# An antibody Fv against an Akkermansia DUF3168 protein

The surface covered by this antibody Fv was a largely hydrophobic stretch of beta strands, bordered by a polar loop, on a DUF3168 domain-containing protein from Akkermansia.

Target sequence: MIMDRVISHLRNSGFTVYKAGNNSDIERKPCVVIGMVGYTQPWTPLPAREYTLSMILINNRSDSEMERTLVETLFRLDCGEQCDFFNITDYSATLDDDDWVTTWTLRYIER

Starting Fv: VH: EVQLVESGGGLVQPGGSLRLSCAASGFSIRNAWMSWVRQAPGKGPEWVANIDPAGTIIHYVDSVKGRFTISRDNAKNSLYLQMNSLRAEDTAVYYCARLVFLKFIYDYWGQGTLVTVSS VL: DIQMTQSPSSLSASVGDRVTVTCRASEFIEEDLNWYQQKPGKAPKVLIYAADKLESGVPSRFSGSGSGTDFTLTISSLQPEDFATYYCQQSFNMPFTFGQGTKLEIK

A model of the two together, with the target as the first chain:
């Protein structure tokens, strides 16, 4: 499953990563929370699905270098023989109480 | 203290329209997935619609697609549900709820607003 | 969509009893199951998330277990305030669907 590969890849690169939906409270920051939030059927006749992921970086401060490193690390993921790829379709960063919260919306196409 | 307050419910004839509003206080919705969840009398809750923090990922239950529109106004800290072409089976209490992305739970709910679709 | 089926539909028990409510998913959902309590005229309130994790402020007499497709909610010593309807909800895939409920009557 692509989600497990993404999680393992980011963890092996030194990030603290939580899978959305299956966690207690956050114990370490900075951390990444990532989850699959849906799919669409493309309007092409091909039997393909475009999956949507939400990736959230929670940090005690704004850190644009860590944000860039996280994205670059994600894009180095070896998708295997079917070569999935990620496109960033949305980005936001805001202060929420004491946390700097950065959110990316990512899409990939299953081949 | 976190509060979600729904409004806009009422009695409407089949084919009619209503617009539900949900005002949030005690937290900012701008970083939250928000949902409308309805509950018909004597039934379990039914998820109706989701909207992500940016308003770019929107999901509907099949029975309301094309008829209902979820929207948000982060500046007003508010969530909306435009309901068109209402049917008797849409009769329910409609709740505004916050989805906690880390846990995939609805941790805050409003008190609900009753929508009755009846001739 | 993943269908959630609860059993029993209703049950009666006395204060102090141990009660168990079950929930079955139509497909494998790992541990991605939540339990809610709903009292008349109120919105549902989460008790358990991720099959077995107790939400903050929930009494320790509530516990959850299960994995895969079969899940249980247990109340170890029933209290008068536990009169309610209990719902399971899968959190594996959107849309996050609910079971039909189990009504618990105290007497």

Binder residues are marked HC (heavy chain) or LC (light chain) and numbered sequentially along each chain. Initially, HC F101 of CDR-H3 lay across the strands, and its backbone and that of HC L102 hydrogen-bonded to target G21 in the loop. Each round edited the baseline, the best design up to that point. All structures and outcomes were computed, and none was measured experimentally.

## CDR-H3 and CDR-H2 on the strands

Round 1 tried HC F101I: a far worse predicted binder. The phenylalanine had covered target A20, V33, G35, V37, S54 and I56, while the isoleucine variant could not be placed reliably. A glycine in a strand leaves room for a flat ring, and a shorter, branched side chain probably could not fill that space.

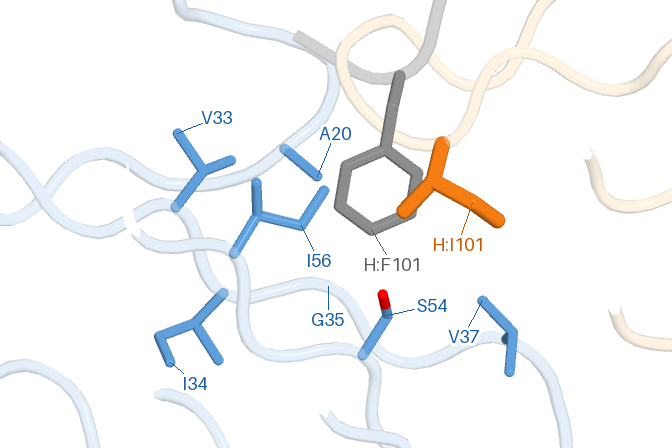
HC F101I, with the old side chain in gray, the new one in orange, and target residues including V33, G35, V37 and I56 in blue. Dashes in these pictures mark polar contacts in a single prediction; the text counts only contacts that most of the models share.

Swapped into the baseline in round 2, HC T56N impaired predicted binding. The threonine had only grazed target D90, and no dependable model of the variant complex emerged. So marginal a contact did not explain the loss.

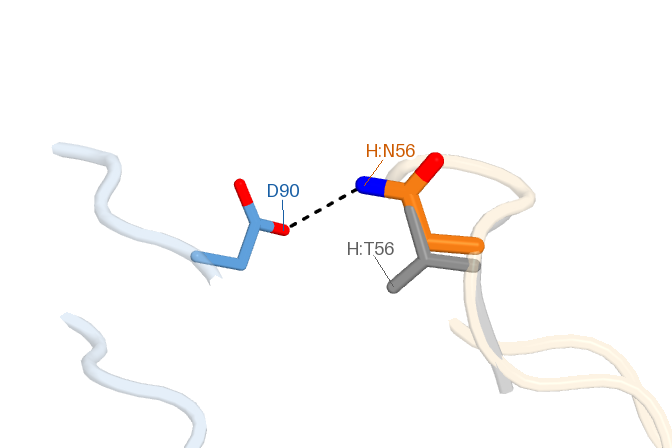
HC T56N beside target D90.

In round 3, predicted affinity for HC F101T was severely compromised. The ring's broad contact with the strands gave way to an uncertain binding mode. Threonine is branched like isoleucine but smaller and more polar, so it presumably left the same hydrophobic patch poorly covered.

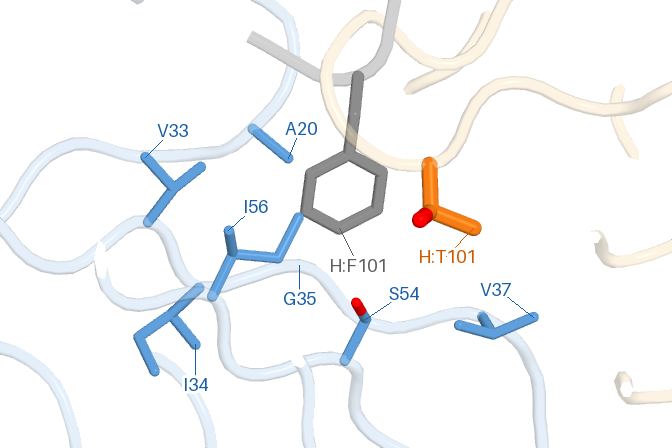
HC F101T against target A20, V33, G35, V37, S54 and I56.

## The light-chain rim

Round 4 made the framework edit LC Y49Q: a much worse binder by prediction. The tyrosine had rested against S24 in the target loop, and with glutamine the Fv had no well-defined position. The ring may have supported that loop or the binder's own neighbouring loops, since its target contact alone hardly accounted for so large an effect.

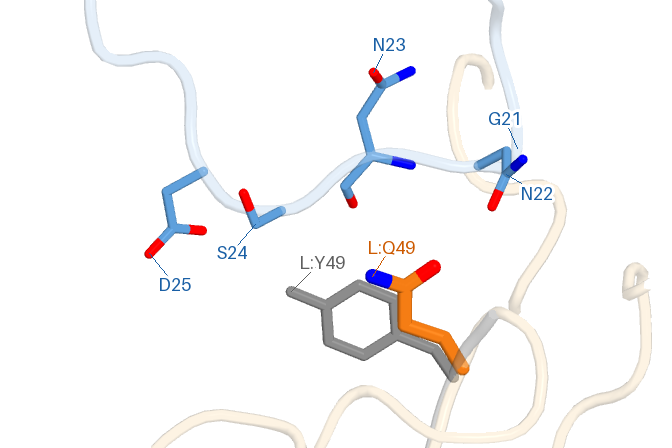
LC Y49Q laid onto the earlier design's pose, with target G21 through D25.

Introduced in round 5, LC M94F weakened modelled binding. The methionine had leaned on target V37, but the variant's contacts could not be established. A rigid ring may have fitted less easily than a flexible chain. The starting design remained the baseline.

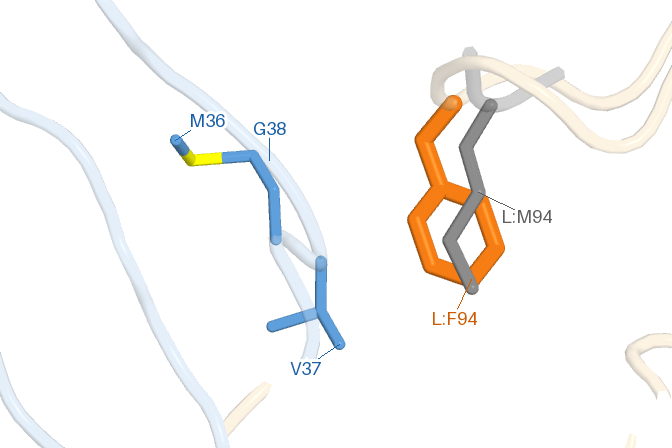
LC M94F near target M36, V37 and G38.

In round 6, predicted affinity for LC F92Y was greatly improved. The phenylalanine had made no lasting target contact, whereas the tyrosine lay against target M1, and the Fv shifted. HC N50 gained a hydrogen bond to the target V37 backbone, and HC H59 settled against target G38 and Y39. Meanwhile, HC R30 and HC N31 left target T94, and HC I57 left target T52.

The added hydroxyl may have suited a partly exposed rim, with much of the benefit plausibly coming from the new seating. LC F92Y was carried forward.

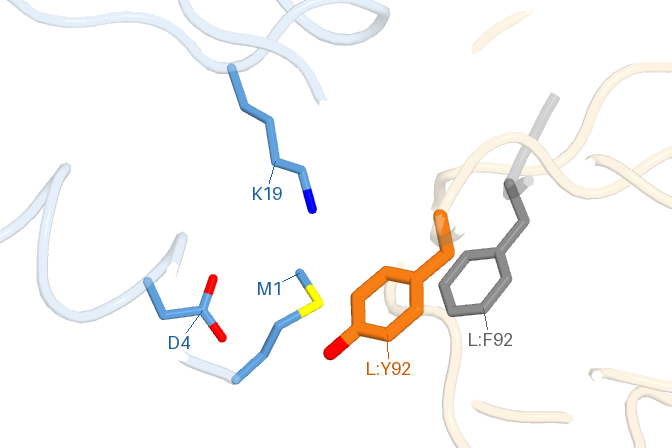
LC F92Y with target M1, D4 and K19.

## CDR-H3 and its neighbours along the target loop

Round 7 combined HC D52N + HC L102I + LC E31N: a worse predicted binder. HC N52 replaced a like-charge approach to target D90 with a hydrogen bond, and HC T56 also bonded to that aspartate. HC I102 kept its predecessor's contacts with target G21 and V33 and added target I26. LC N31 hydrogen-bonded to target N22, which the glutamate had only brushed.

Against these apparent gains, LC M94 lost touch with target M36. The contacts did not explain the decline, and no edit could be singled out.

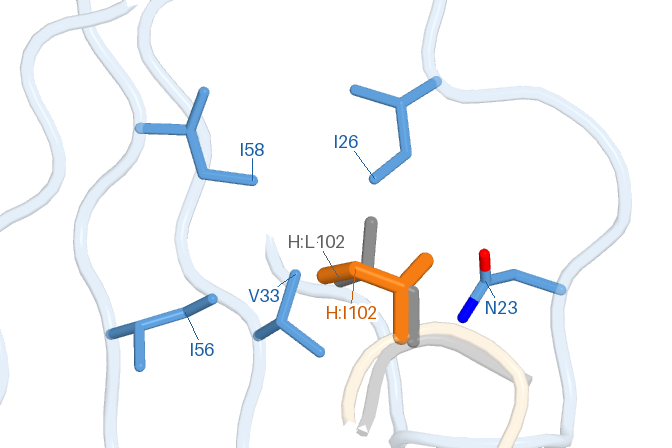
HC L102I among target N23, I26, V33, I56 and I58.

Placed in the baseline in round 8, HC T56E + HC F101P + LC Y92S sharply impaired predicted binding. No trustworthy complex resulted. The edits removed the rings lying on the strands and on target M1, and put a negative charge at a position near target D90. Proline also restricts the backbone and lacks an amide hydrogen. Any of these could have contributed.

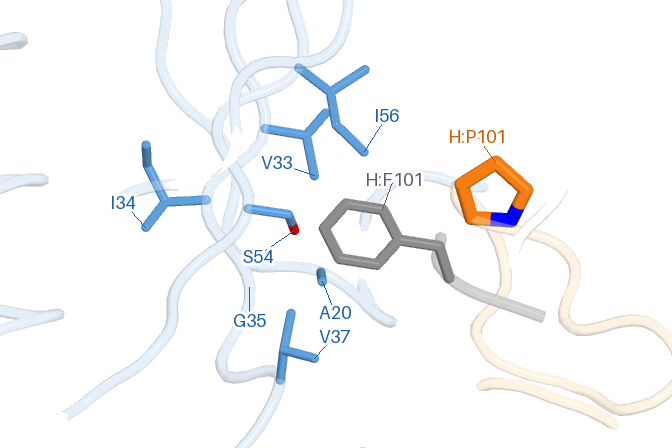
HC F101P over target A20, V33, G35, V37 and I56.

In round 9, computed affinity for HC K103Y + HC F104V + LC E31H was badly compromised. HC F104 had spanned target A20, G21, G35, M36 and V37, while HC K103 and LC E31 had merely skimmed target G21 and N22, respectively. The variant's placement was unresolved. Loss of the phenylalanine was a plausible cause, though it was not tested alone.

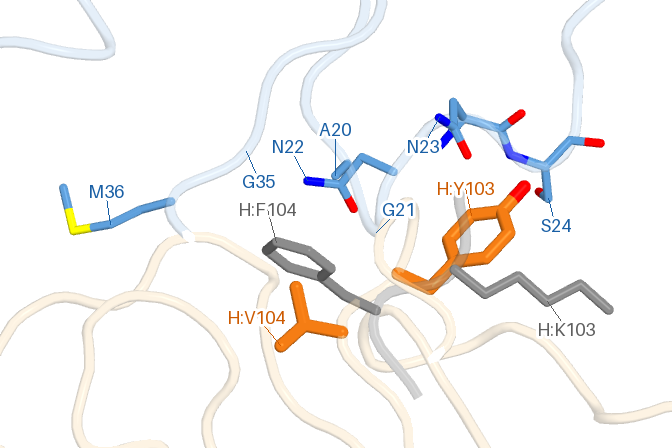
HC K103Y + HC F104V laid onto the earlier design's pose, with target A20 through S24, G35 and M36.

Round 10 repeated HC F101I, now alongside LC Y92: a far poorer binder in the prediction. In this baseline the ring had touched target I34 as well as its original patch, and the isoleucine variant again lacked a credible bound arrangement. The shifted Fv apparently still depended on the ring.

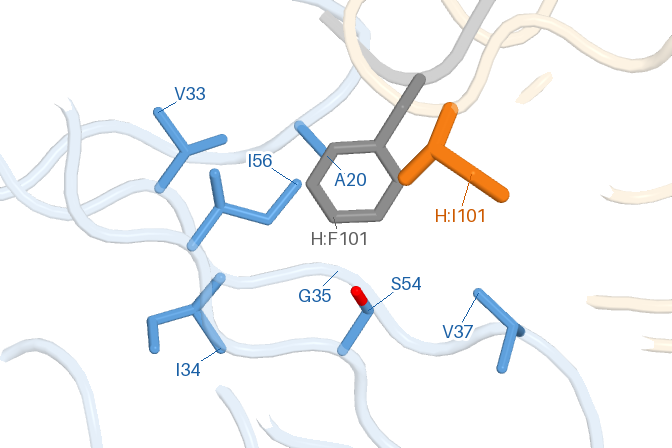
HC F101I with target A20, V33, I34, G35, V37, S54 and I56.

Added in round 11, HC I57V + HC L102V + LC M94P boosted predicted binding. HC V57 stayed on target T105 but let go of target D90. HC V102 kept the backbone bond to target G21 and the contact with target V33, while adding a backbone bond to target N23 and packing against target I26. LC P94 retained target M36 and G38 and exchanged target V37 for Y39 and Y51.

Elsewhere, LC F96 picked up target V37, HC F104 withdrew from target G35 and V37, and LC K53 left target S24. Compact side chains may have allowed a closer fit, and proline may have steadied CDR-L3, but the gain belonged to the set. All three edits entered the baseline.

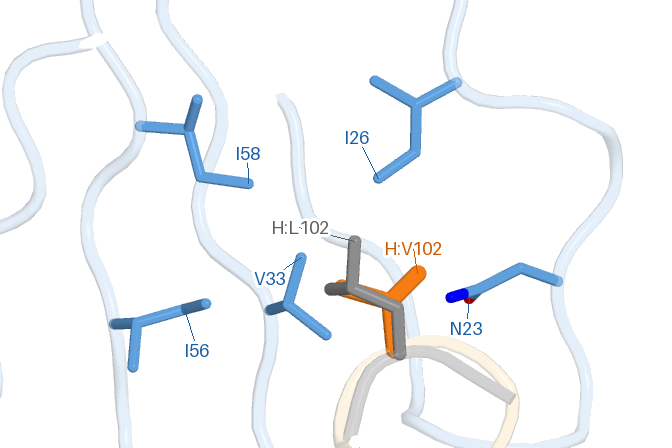
HC L102V among target N23, I26, V33, I56 and I58.

In round 12, expected affinity for HC F101I on this baseline was heavily compromised. Isoleucine still reached target V37, S54 and I56 but lost target A20, V33, I34 and G35, supporting the idea that it covered too little of the patch. New contacts formed at target T52 and D90, while the hydrogen bonds from HC N50 to target V37 and from HC D62 to target Y39 disappeared.

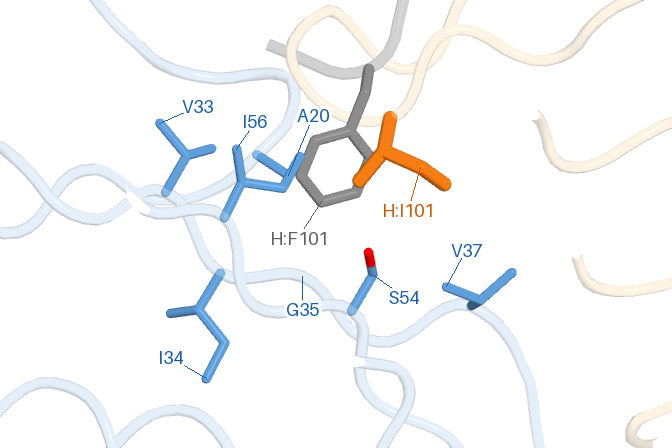
HC F101I facing target A20, V33 through G35, V37, S54 and I56.

Round 13 tried HC N50R + HC F104L + LC D32F: a far worse modelled binder. HC R50 preserved the hydrogen bond to the target V37 backbone, and HC L104 kept target A20 while trading target M36 for G21. LC D32 had formed a salt bridge with target K19 and a hydrogen bond with target N22. Phenylalanine lay against both but could supply neither interaction.

HC D62 also lost its bond to target Y39. Covering polar groups without pairing them may have been costly, although the edits were not separated.

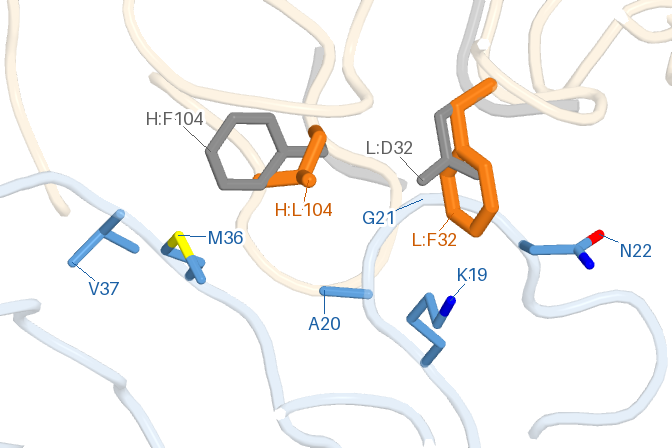
LC D32F + HC F104L with target K19 through N22, M36 and V37.

## CDR-L3 and the light-chain framework

Swapped into the baseline in round 14, LC P94F reduced predicted binding. Phenylalanine contacted target M36, V37 and G38 but gave up proline's contacts with target Y39 and Y51. The HC D62 hydrogen bond to target Y39 and the LC D1 salt bridge to target R49 also went. Having fared worse than both methionine and proline, the ring seemed too bulky for this corner.

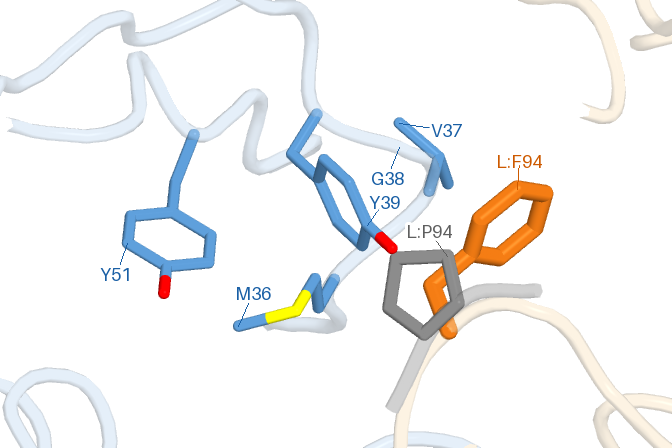
LC P94F beside target M36 through Y39 and Y51.

In round 15, predicted affinity for LC Y49T was compromised. Neither residue held a persistent target contact, so direct packing offered no explanation. HC N50 and HC D62 lost their hydrogen bonds to target V37 and Y39, and HC F101 lost target I34, despite gains at HC T56 and HC F104. Together with the glutamine result, this suggested that the tyrosine helped shape the binding site indirectly.

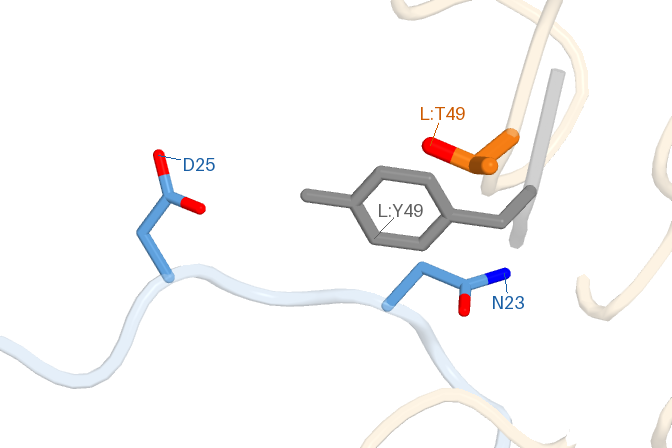
LC Y49T near target N23 and D25.

## The interface as a whole

The best design was the baseline from round 11, carrying HC I57V + HC L102V + LC F92Y + LC M94P. It was predicted to bind far better than the starting Fv.

Final Fv: VH: EVQLVESGGGLVQPGGSLRLSCAASGFSIRNAWMSWVRQAPGKGPEWVANIDPAGTVIHYVDSVKGRFTISRDNAKNSLYLQMNSLRAEDTAVYYCARLVFVKFIYDYWGQGTLVTVSS VL: DIQMTQSPSSLSASVGDRVTVTCRASEFIEEDLNWYQQKPGKAPKVLIYAADKLESGVPSRFSGSGSGTDFTLTISSLQPEDFATYYCQQSYNPPFTFGQGTKLEIK

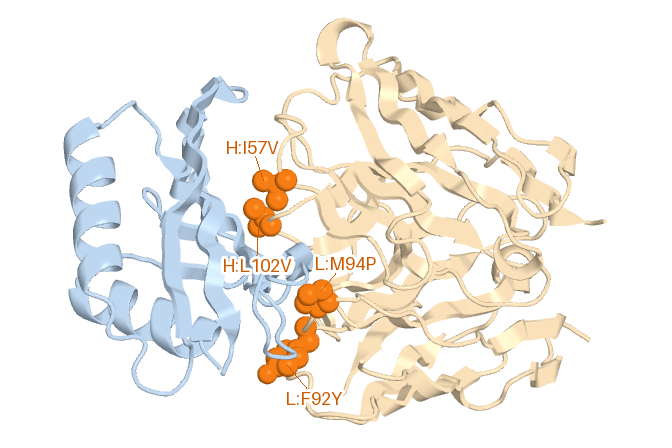
The final complex, with the target in pale blue, the binder in pale orange, and side chains that differ from the start as orange spheres.

The predictions favored a broad aromatic ring at HC 101, over the strands around target G35, and tyrosines at LC 92 and LC 49. As a group, they favored valines at HC 57 and HC 102 with proline at LC 94. In the preferred model, HC F104 covered target A20 and M36, and polar partners surrounded the hydrophobic centre: the HC V102 backbone for target G21 and N23, HC N50 for the target V37 backbone, LC D32 for target K19 and N22, and HC D62 for target Y39 and R49.

The predictions disfavored smaller, nonaromatic residues at HC 101 or LC 49, phenylalanine at LC 94, and asparagine at HC 56. Combinations that shrank HC F104 or removed the charge of LC D32 also fared poorly, a less certain reason to keep both.